# Minibinder variants against a Rhodococcus DUF4913 protein

The starting design is a 93-residue minibinder whose two helices lie against a largely helical face of the target, a DUF4913 domain-containing protein from Rhodococcus.

Target sequence: MNDEFSEFDGEGLEDHLPTRVYRWKDLDGEQAAELWAELIAWVSWFRRRYSVTGSDAVIPPCWYRHPVAVEELTALMVSHQSAYTLDEPGSELSAFHVQWLWLTLRGLAERAGYKRCTDVKCSFKAPEVVDDPGGLEEWISDDIASRH

Starting binder: HEAELAKLRRYIDEEEREIAASAARLARARALTAGYFEDSARMLGGGEREQLEATRRIVERILAISKGIAQRRRRKRRRKRRKARRLIRRLLQ

The two are predicted to dock like this:
Amino acid sequence: MNDEFSEFDGEGLEDHLPTRVYRWKDLDGEQAAELWAELIAWVSWFRRRYSVTGSDAVIPPCWYRHPVAVEELTALMVSHQSAYTLDEPGSELSAFHVQWLWLTLRGLAERAGYKRCTDVKCSFKAPEVVDDPGGLEEWISDDIASRH
Amino acid sequence: HEAELAKLRRYIDEEEREIAASAARLARARALTAGYFEDSARMLGGGEREQLEATRRIVERILAISKGIAQRRRRKRRRKRRKARRLIRRLLQ
């Protein structure tokens, strides 16, 4: 038994905090629970702090059912955290608000498939993806062969 | 058998690092989520507080799930470390 271990060794843990993993495809269950908790809390806060007025309610209650929304809102959350953790921010806070925030939200309803969703009904349908494996292999083989 | 001892010590160090990393991630998640809900609560009138509180409870349940997973993994890692330490003691005799 490691006698040095405690539930939380503040000094050691704070000095060596691990990098947060935001790649949904790579997460195990423990990591996914942690990311979901963080994202849900952030999106809840973000919807209240930054919600678009008028007809542009860009993040519906069912956002978590739309994989593209989950990916892009995770990225937006990370961008927000990065901008607000700088010791001496220059233009990063303004860039986040003018560029990343509104560019992400613009078109997100279409990209994520929640344009038709309402506060009470989710209309998400996963797209049917068609592959062309024969054409893919031929094209890639030709491309590789054309290079030095 | 110096190479075998080095491998076992490195294995023990890695398991200890993973236990500490898991604890640190959970602590970070709790602090961040609490901050977002506290700020959200300052922005709300009474009617929306119930919806916010419901969401906060969901987040706490999710964090409890993560804690349970981490605890099961920590017990498994501790068992592995104890086995490795017993092997080291046998090699040093």
């Amino acid at each position: 038994m490691n006698d040095e271990f405690s539930e939380f060794d503040g000094e050691g843990l704070e000095d060596h905090l691990p990098t947060r993993v935001y790649r949904w495809k790579d997460l195990d269950g423990e990591q996914a629970a942690e990311l979901w908790a963080e994202l849900i809390a952030w999106v809840s806060w973000f919807r209240r702090r930054y919600s678009v007025t008028g007809s542009d309610a860009v993040i519906p209650p069912c956002w978590y059912r739309h994989p593209v929304a989950v990916e892009e809102l995770t990225a937006l959350m990370v961008s927000h955290q990065s901008a607000y953790t700088l010791d001496e921010p220059g233009s990063e806070l303004s860039a986040f608000h003018v560029q990343w925030l509104w560019l992400t939200l613009r078109g997100l309803a279409e990209r994520a498939g929640y344009k038709r969703c309402t506060d009470v009904k989710c209309s998400f349908k996963a797209p049917e993806v068609v592959d062309d494996p024969g054409g893919l292999e031929e094209w890639i083989s030709d491309d590789i062969a054309s290079r030095h | 058998h110096e190479a075998e001892l080095a491998k076992l010590r490195r294995y023990i160090d890695e398991e200890e690092r993973e236990i500490a990393a898991s604890a640190a991630r959970l602590a970070r998640a709790r602090a961040l989520t609490a901050g977002y809900f506290e700020d959200s609560a300052r922005m709300l009138g009474g009617g929306e507080r119930e919806q916010l509180e419901a969401t906060r409870r969901i987040v706490e349940r999710i964090l409890a799930i993560s804690k349970g997973i981490a605890q099961r993994r920590r017990r498994k890692r501790r068992r592995k470390r104890r086995k490795a330490r017993r092997l080291i003691r046998r090699l040093l005799q």

The binder's first helix runs from target Pro18 past Ala41 to Trp45. Its second helix covers target Ala33, Ala37 and Ile40, then reaches the acidic Asp28 and Glu30. All structures and outcomes here are computed, and none has been tested experimentally.

Mutations always refer to the binder, and each mutant is compared with the parent sequence, the best design up to that point.

## p.Arg82Ile and p.Arg85Thr

The mutations p.Arg82Ile and p.Arg85Thr are predicted to be tolerated, leaving the parent sequence in place. Neither second-helix position makes steady contact with the target before or after, which probably explains the indifference.

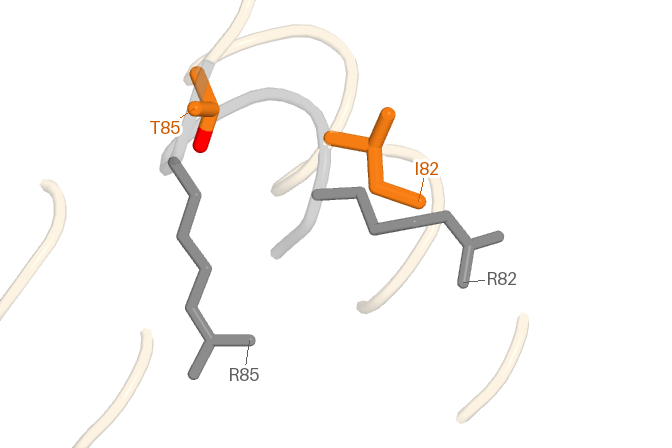
Close-up of p.Arg82Ile and p.Arg85Thr, with old side chains (gray) overlaid on the new (orange) and no target residue (blue elsewhere) near enough to draw. Only one of the repeated predictions is pictured each time, with dashes for its possible hydrogen bonds; some don't hold up in repeat predictions, and the text doesn't count them.

## p.Leu63Ser and p.Arg73Leu

With p.Leu63Ser and p.Arg73Leu, the modelled interaction gets much weaker, and both are dropped. In the parent sequence, Leu63 rests on target Ala37, and Arg73 forms salt bridges with target Asp28 and Glu30. The mutant cannot be placed reliably; lost nonpolar packing, lost charge pairing or both could be responsible.

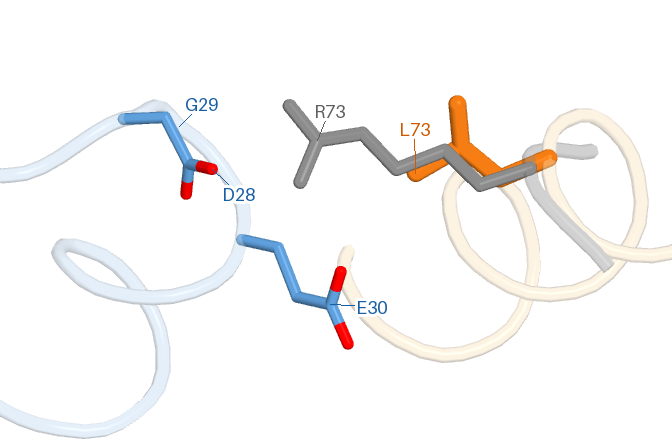
The p.Arg73Leu mutation laid onto the earlier pose, beside target Asp28, Gly29 and Glu30.

## p.Glu18Lys and p.Ile62Leu

The mutant carrying p.Glu18Lys and p.Ile62Leu is superior by the score and becomes the parent sequence. Binder Lys18 grazes target Glu14, where the glutamate had no steady partner. Leu62 keeps target Ala37 and trades Ala33 for the larger Trp36. The pose also shifts: binder Lys7 pairs with target Asp9 and binder Leu8 meets target Phe5 and Phe8, while some packing on target Pro18 is lost. Neither mutation can be credited alone.

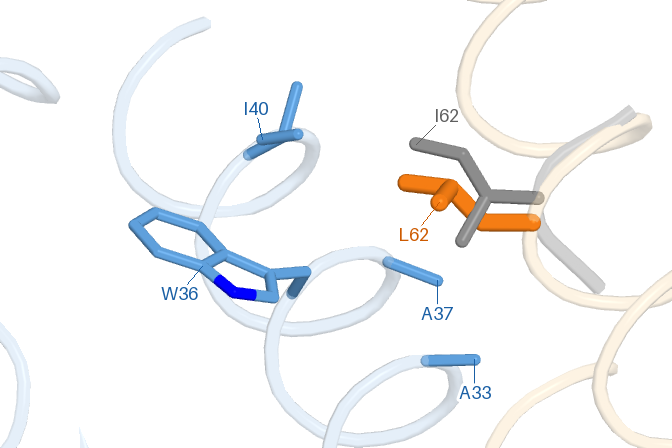
Target Ala33, Trp36, Ala37 and Ile40 around p.Ile62Leu, with the old binder laid onto the new pose.

## p.Arg25Asp and p.Leu62Arg

Together, p.Arg25Asp and p.Leu62Arg are expected to reduce affinity sharply and are discarded. No dependable pose emerges. Binder Asp25 would put a negative charge by target Glu34, formerly a salt-bridge partner, and binder Arg62 would push a charge against target Trp36 and Ala37. Either could plausibly disrupt the interface.

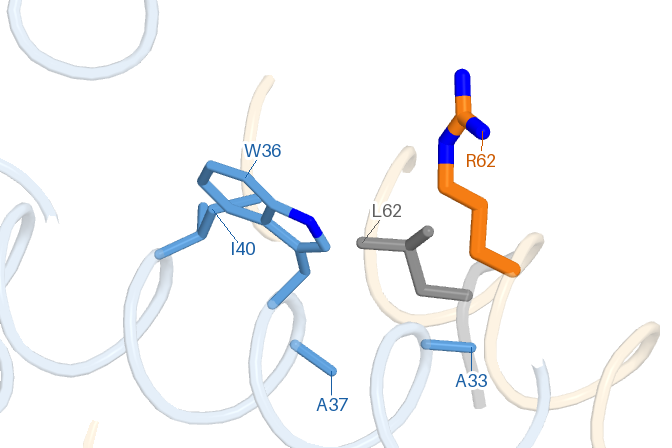
The p.Leu62Arg mutation laid onto the earlier pose, with target Ala33, Trp36, Ala37 and Ile40.

## p.Glu14Leu and p.Lys18Val

The pair p.Glu14Leu and p.Lys18Val is predicted to be highly advantageous and is carried forward. The charged residues only skimmed the target, whereas both replacements pack against target Leu13 and Leu17. Binder Tyr11 also gains contact with target Gly10 and Leu13. Nonpolar side chains one turn apart appear to suit this leucine patch, although their separate contributions are unknown.

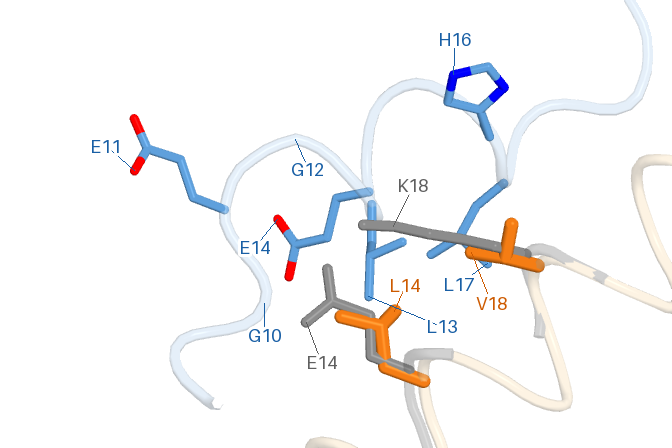
Close-up of p.Glu14Leu and p.Lys18Val with target Leu13, Glu14, His16 and Leu17.

## p.Lys7Tyr and p.Arg25Lys

The mutant with p.Lys7Tyr and p.Arg25Lys is inferior by the score and is set aside. Binder Tyr7 contacts target Phe8 and Leu13 but gives up the salt bridge to Asp9. Binder Lys25 still pairs with target Glu34, yet lacks arginine's hydrogen bonds to the backbone of target His16 and Pro18. These polar losses may outweigh the new contacts.

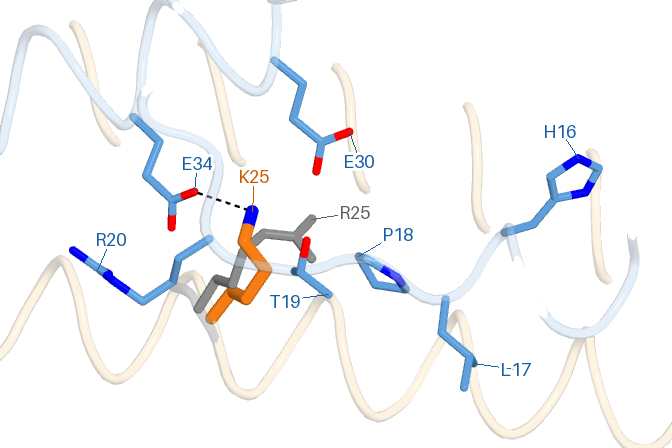
The p.Arg25Lys site among target His16, Pro18, Thr19, Arg20 and Glu34.

## p.Lys7Gln and p.Leu87Met

Predicted affinity is essentially unchanged by p.Lys7Gln and p.Leu87Met, and neither is kept. Binder Gln7 hydrogen bonds to the backbone of target Phe5 instead of pairing with Asp9, so that salt bridge seems dispensable. Binder Met87 preserves packing against target Phe5 and Phe8 and adds Glu4.

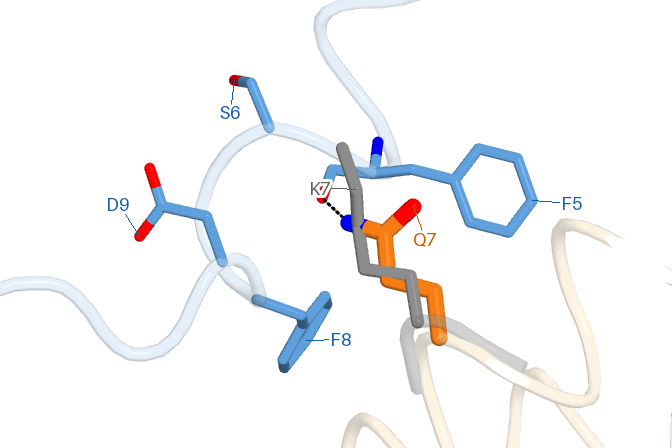
Close-up of p.Lys7Gln near target Phe5, Ser6, Phe8 and Asp9.

## p.Glu15Ser and p.Thr33Ser

The mutant combining p.Glu15Ser and p.Thr33Ser is level with the parent sequence by the score and does not replace it. Binder position 15 loses only a marginal contact with target Leu13. Binder Ser33, lacking threonine's methyl group, sits more loosely over target Ala41, a loss that polar contacts gained elsewhere may offset.

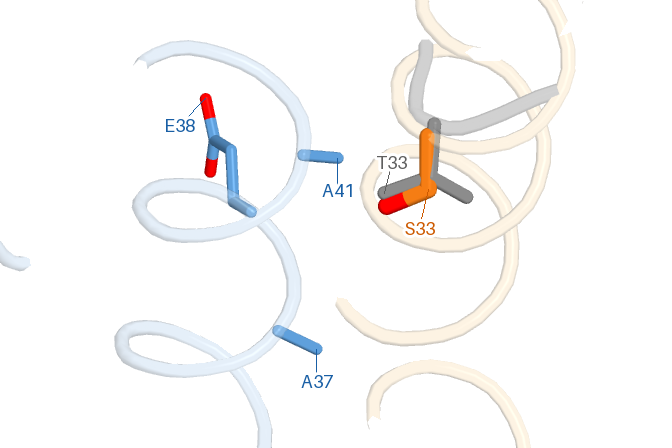
The p.Thr33Ser site opposite target Ala37, Glu38 and Ala41.

## p.Met43Leu and p.Lys80Arg

With p.Met43Leu and p.Lys80Arg, the modelled interaction holds steady, and the parent sequence stays. Binder Leu43 lies against target Arg48 and Arg49 as methionine did. Binder Arg80 loses lysine's backbone hydrogen bond to target Glu7 and only brushes Phe8, at no apparent net cost.

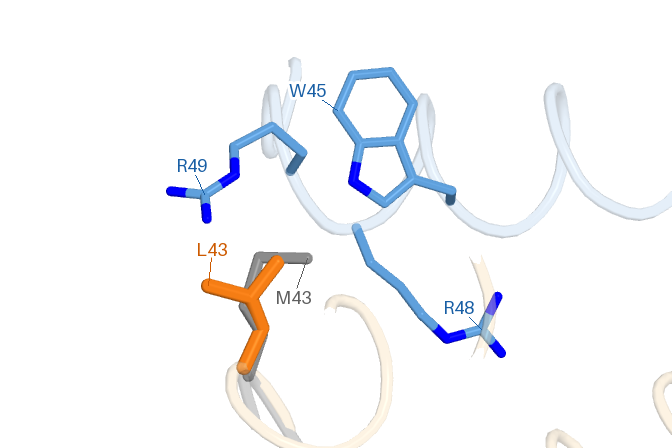
Close-up of p.Met43Leu with target Trp45, Arg48 and Arg49.

## p.Val59Leu and p.Arg90Lys

The mutations p.Val59Leu and p.Arg90Lys are predicted to be tolerated but are not adopted. Binder Leu59 covers target Ala37, Ile40 and Ala41 just as valine did, suggesting room for a larger nonpolar residue. Binder position 90 loses its salt bridge to target Glu4.

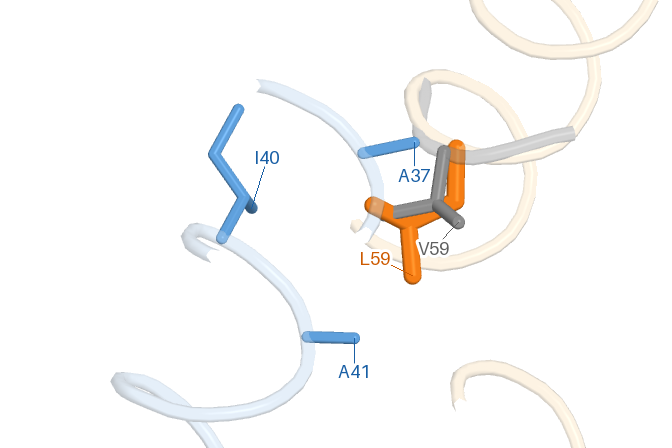
Target Ala37, Ile40 and Ala41 around p.Val59Leu.

## p.Asp39Tyr and p.Leu44Val

The combination of p.Asp39Tyr and p.Leu44Val is expected to enhance affinity and enters the parent sequence. Val44, in the binder's loop, settles against target Arg48, which leucine hardly reached. Binder Tyr39 only grazes target Trp45, giving up aspartate's hydrogen bond there and its salt bridge to Arg49. Closer loop packing may help, but the contacts do not fully explain the gain.

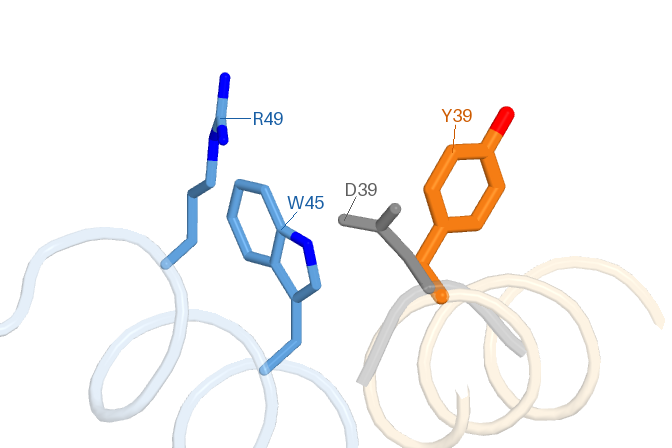
The p.Asp39Tyr site beside target Trp45 and Arg49.

## p.Leu8Met and p.Thr33Ser

Pairing p.Leu8Met with p.Thr33Ser is predicted to be neutral, so neither is retained. Binder Met8 keeps leucine's contacts with target Phe5 and Phe8, consistent with either nonpolar chain suiting these rings. Binder Ser33 again has only slight contact with target Ala41.

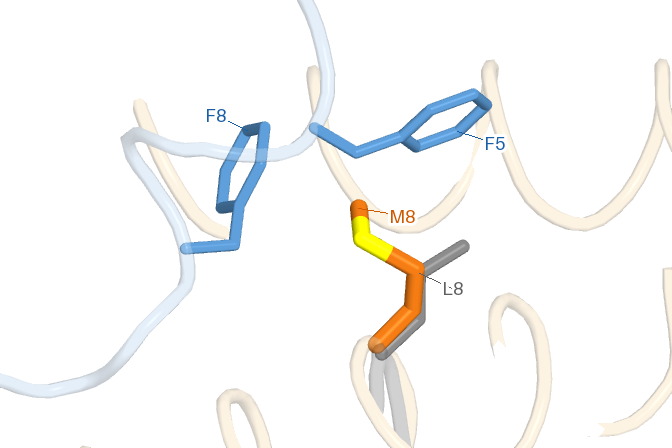
Close-up of p.Leu8Met with target Phe5 and Phe8.

## p.Arg28Gln and p.Tyr39Gly

The mutant with p.Arg28Gln and p.Tyr39Gly is comparable by the score, and the parent sequence stands. Binder Gln28 loses a salt bridge to target Glu38 and a hydrogen bond to Gln81, but removing a positive charge near target Arg20 may compensate. Binder Gly39, like tyrosine, scarcely meets target Trp45, suggesting that the tyrosine ring contributes little.

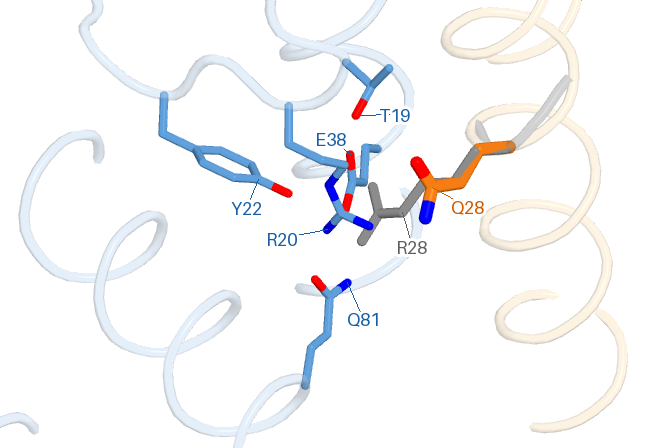
The p.Arg28Gln site among target Arg20, Tyr22, Glu38 and Gln81.

## p.Val44Leu and p.Ala70Arg

Together, p.Val44Leu and p.Ala70Arg are predicted to be damaging and are dropped. The restored binder Leu44 still lies against target Arg48. Binder Arg70 forms no salt bridge with target Glu30 and loses alanine's close fit there. Arginine may be too bulky, although the loop reversion could also contribute.

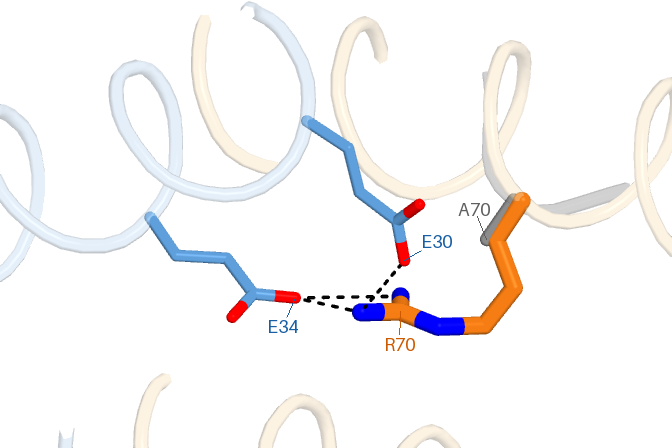
Close-up of p.Ala70Arg near target Glu30 and Glu34.

## p.Lys80Arg and p.Arg90Thr

The pair p.Lys80Arg and p.Arg90Thr is expected to leave affinity about the same and is not carried forward. Binder position 80 loses contact with target Glu7, and position 90 with target Glu4. As in earlier mutants, these polar contacts appear expendable.

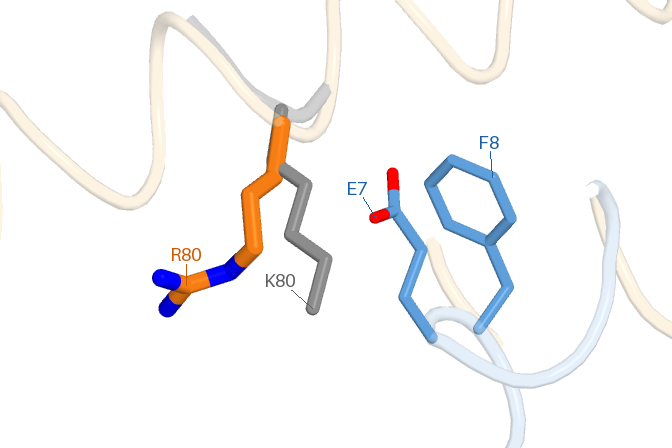
Target Glu7 and Phe8 beside p.Lys80Arg.

## p.Val59Asp and p.Arg90Lys

With p.Val59Asp and p.Arg90Lys, the modelled interaction gets far weaker, and the parent sequence is kept. The mutant's placement is uncertain. Since binder Lys90 was tolerated earlier, Asp59 is the likelier cause: it would bury a carboxylate where valine covers target Ala37 and Ile40.

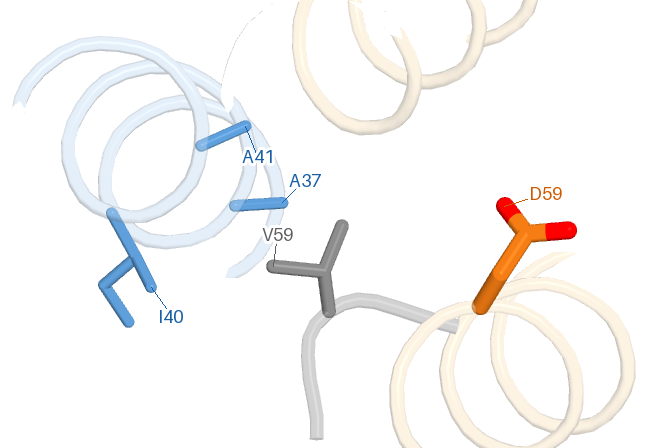
The p.Val59Asp mutation laid onto the earlier pose, facing target Ala37, Ile40 and Ala41.

## The resulting design and what the predictions favor

The best design differs from the start by p.Glu14Leu, p.Glu18Val, p.Asp39Tyr, p.Leu44Val and p.Ile62Leu. It is far superior to the start by the score, and its interface is predicted with confidence.

Final binder: HEAELAKLRRYIDLEERVIAASAARLARARALTAGYFEYSARMVGGGEREQLEATRRIVERLLAISKGIAQRRRRKRRRKRRKARRLIRRLLQ

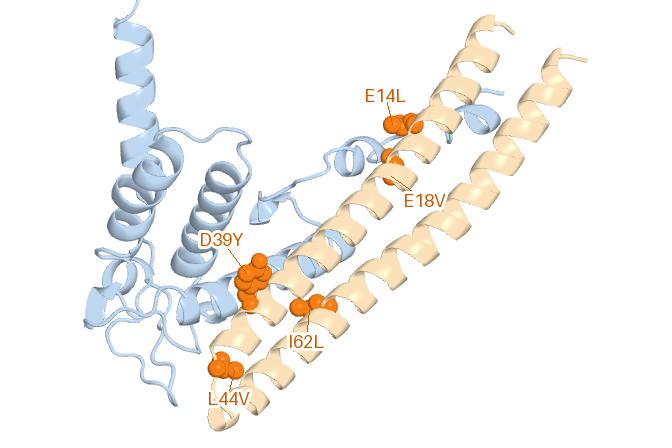
The final complex, with the target pale blue, the binder pale orange and side chains that differ from the start as orange spheres.

The predictions favor nonpolar coverage of three target patches. Binder Leu14 and Val18 meet target Leu13 and Leu17. Binder Val59, Leu62 and Leu63 cover the surface formed by target Trp36, Ala37 and Ile40. Leucine or methionine at binder positions 8 and 87 suits target Phe5 and Phe8. Near the binder's loop, Tyr36 lies on target Trp42 and Trp45, and Val44 on target Arg48.

At the target's acidic Asp28, Glu30 and Glu34, the favored arrangement keeps arginine at binder positions 25 and 73 and a small residue at 70. Binder positions 15, 33, 80, 82, 85 and 90 accept the substitutions tried. As far as paired mutations can show, the main things to avoid are charged or polar side chains at binder positions 59, 62 and 63, and the loss of either of those two arginines.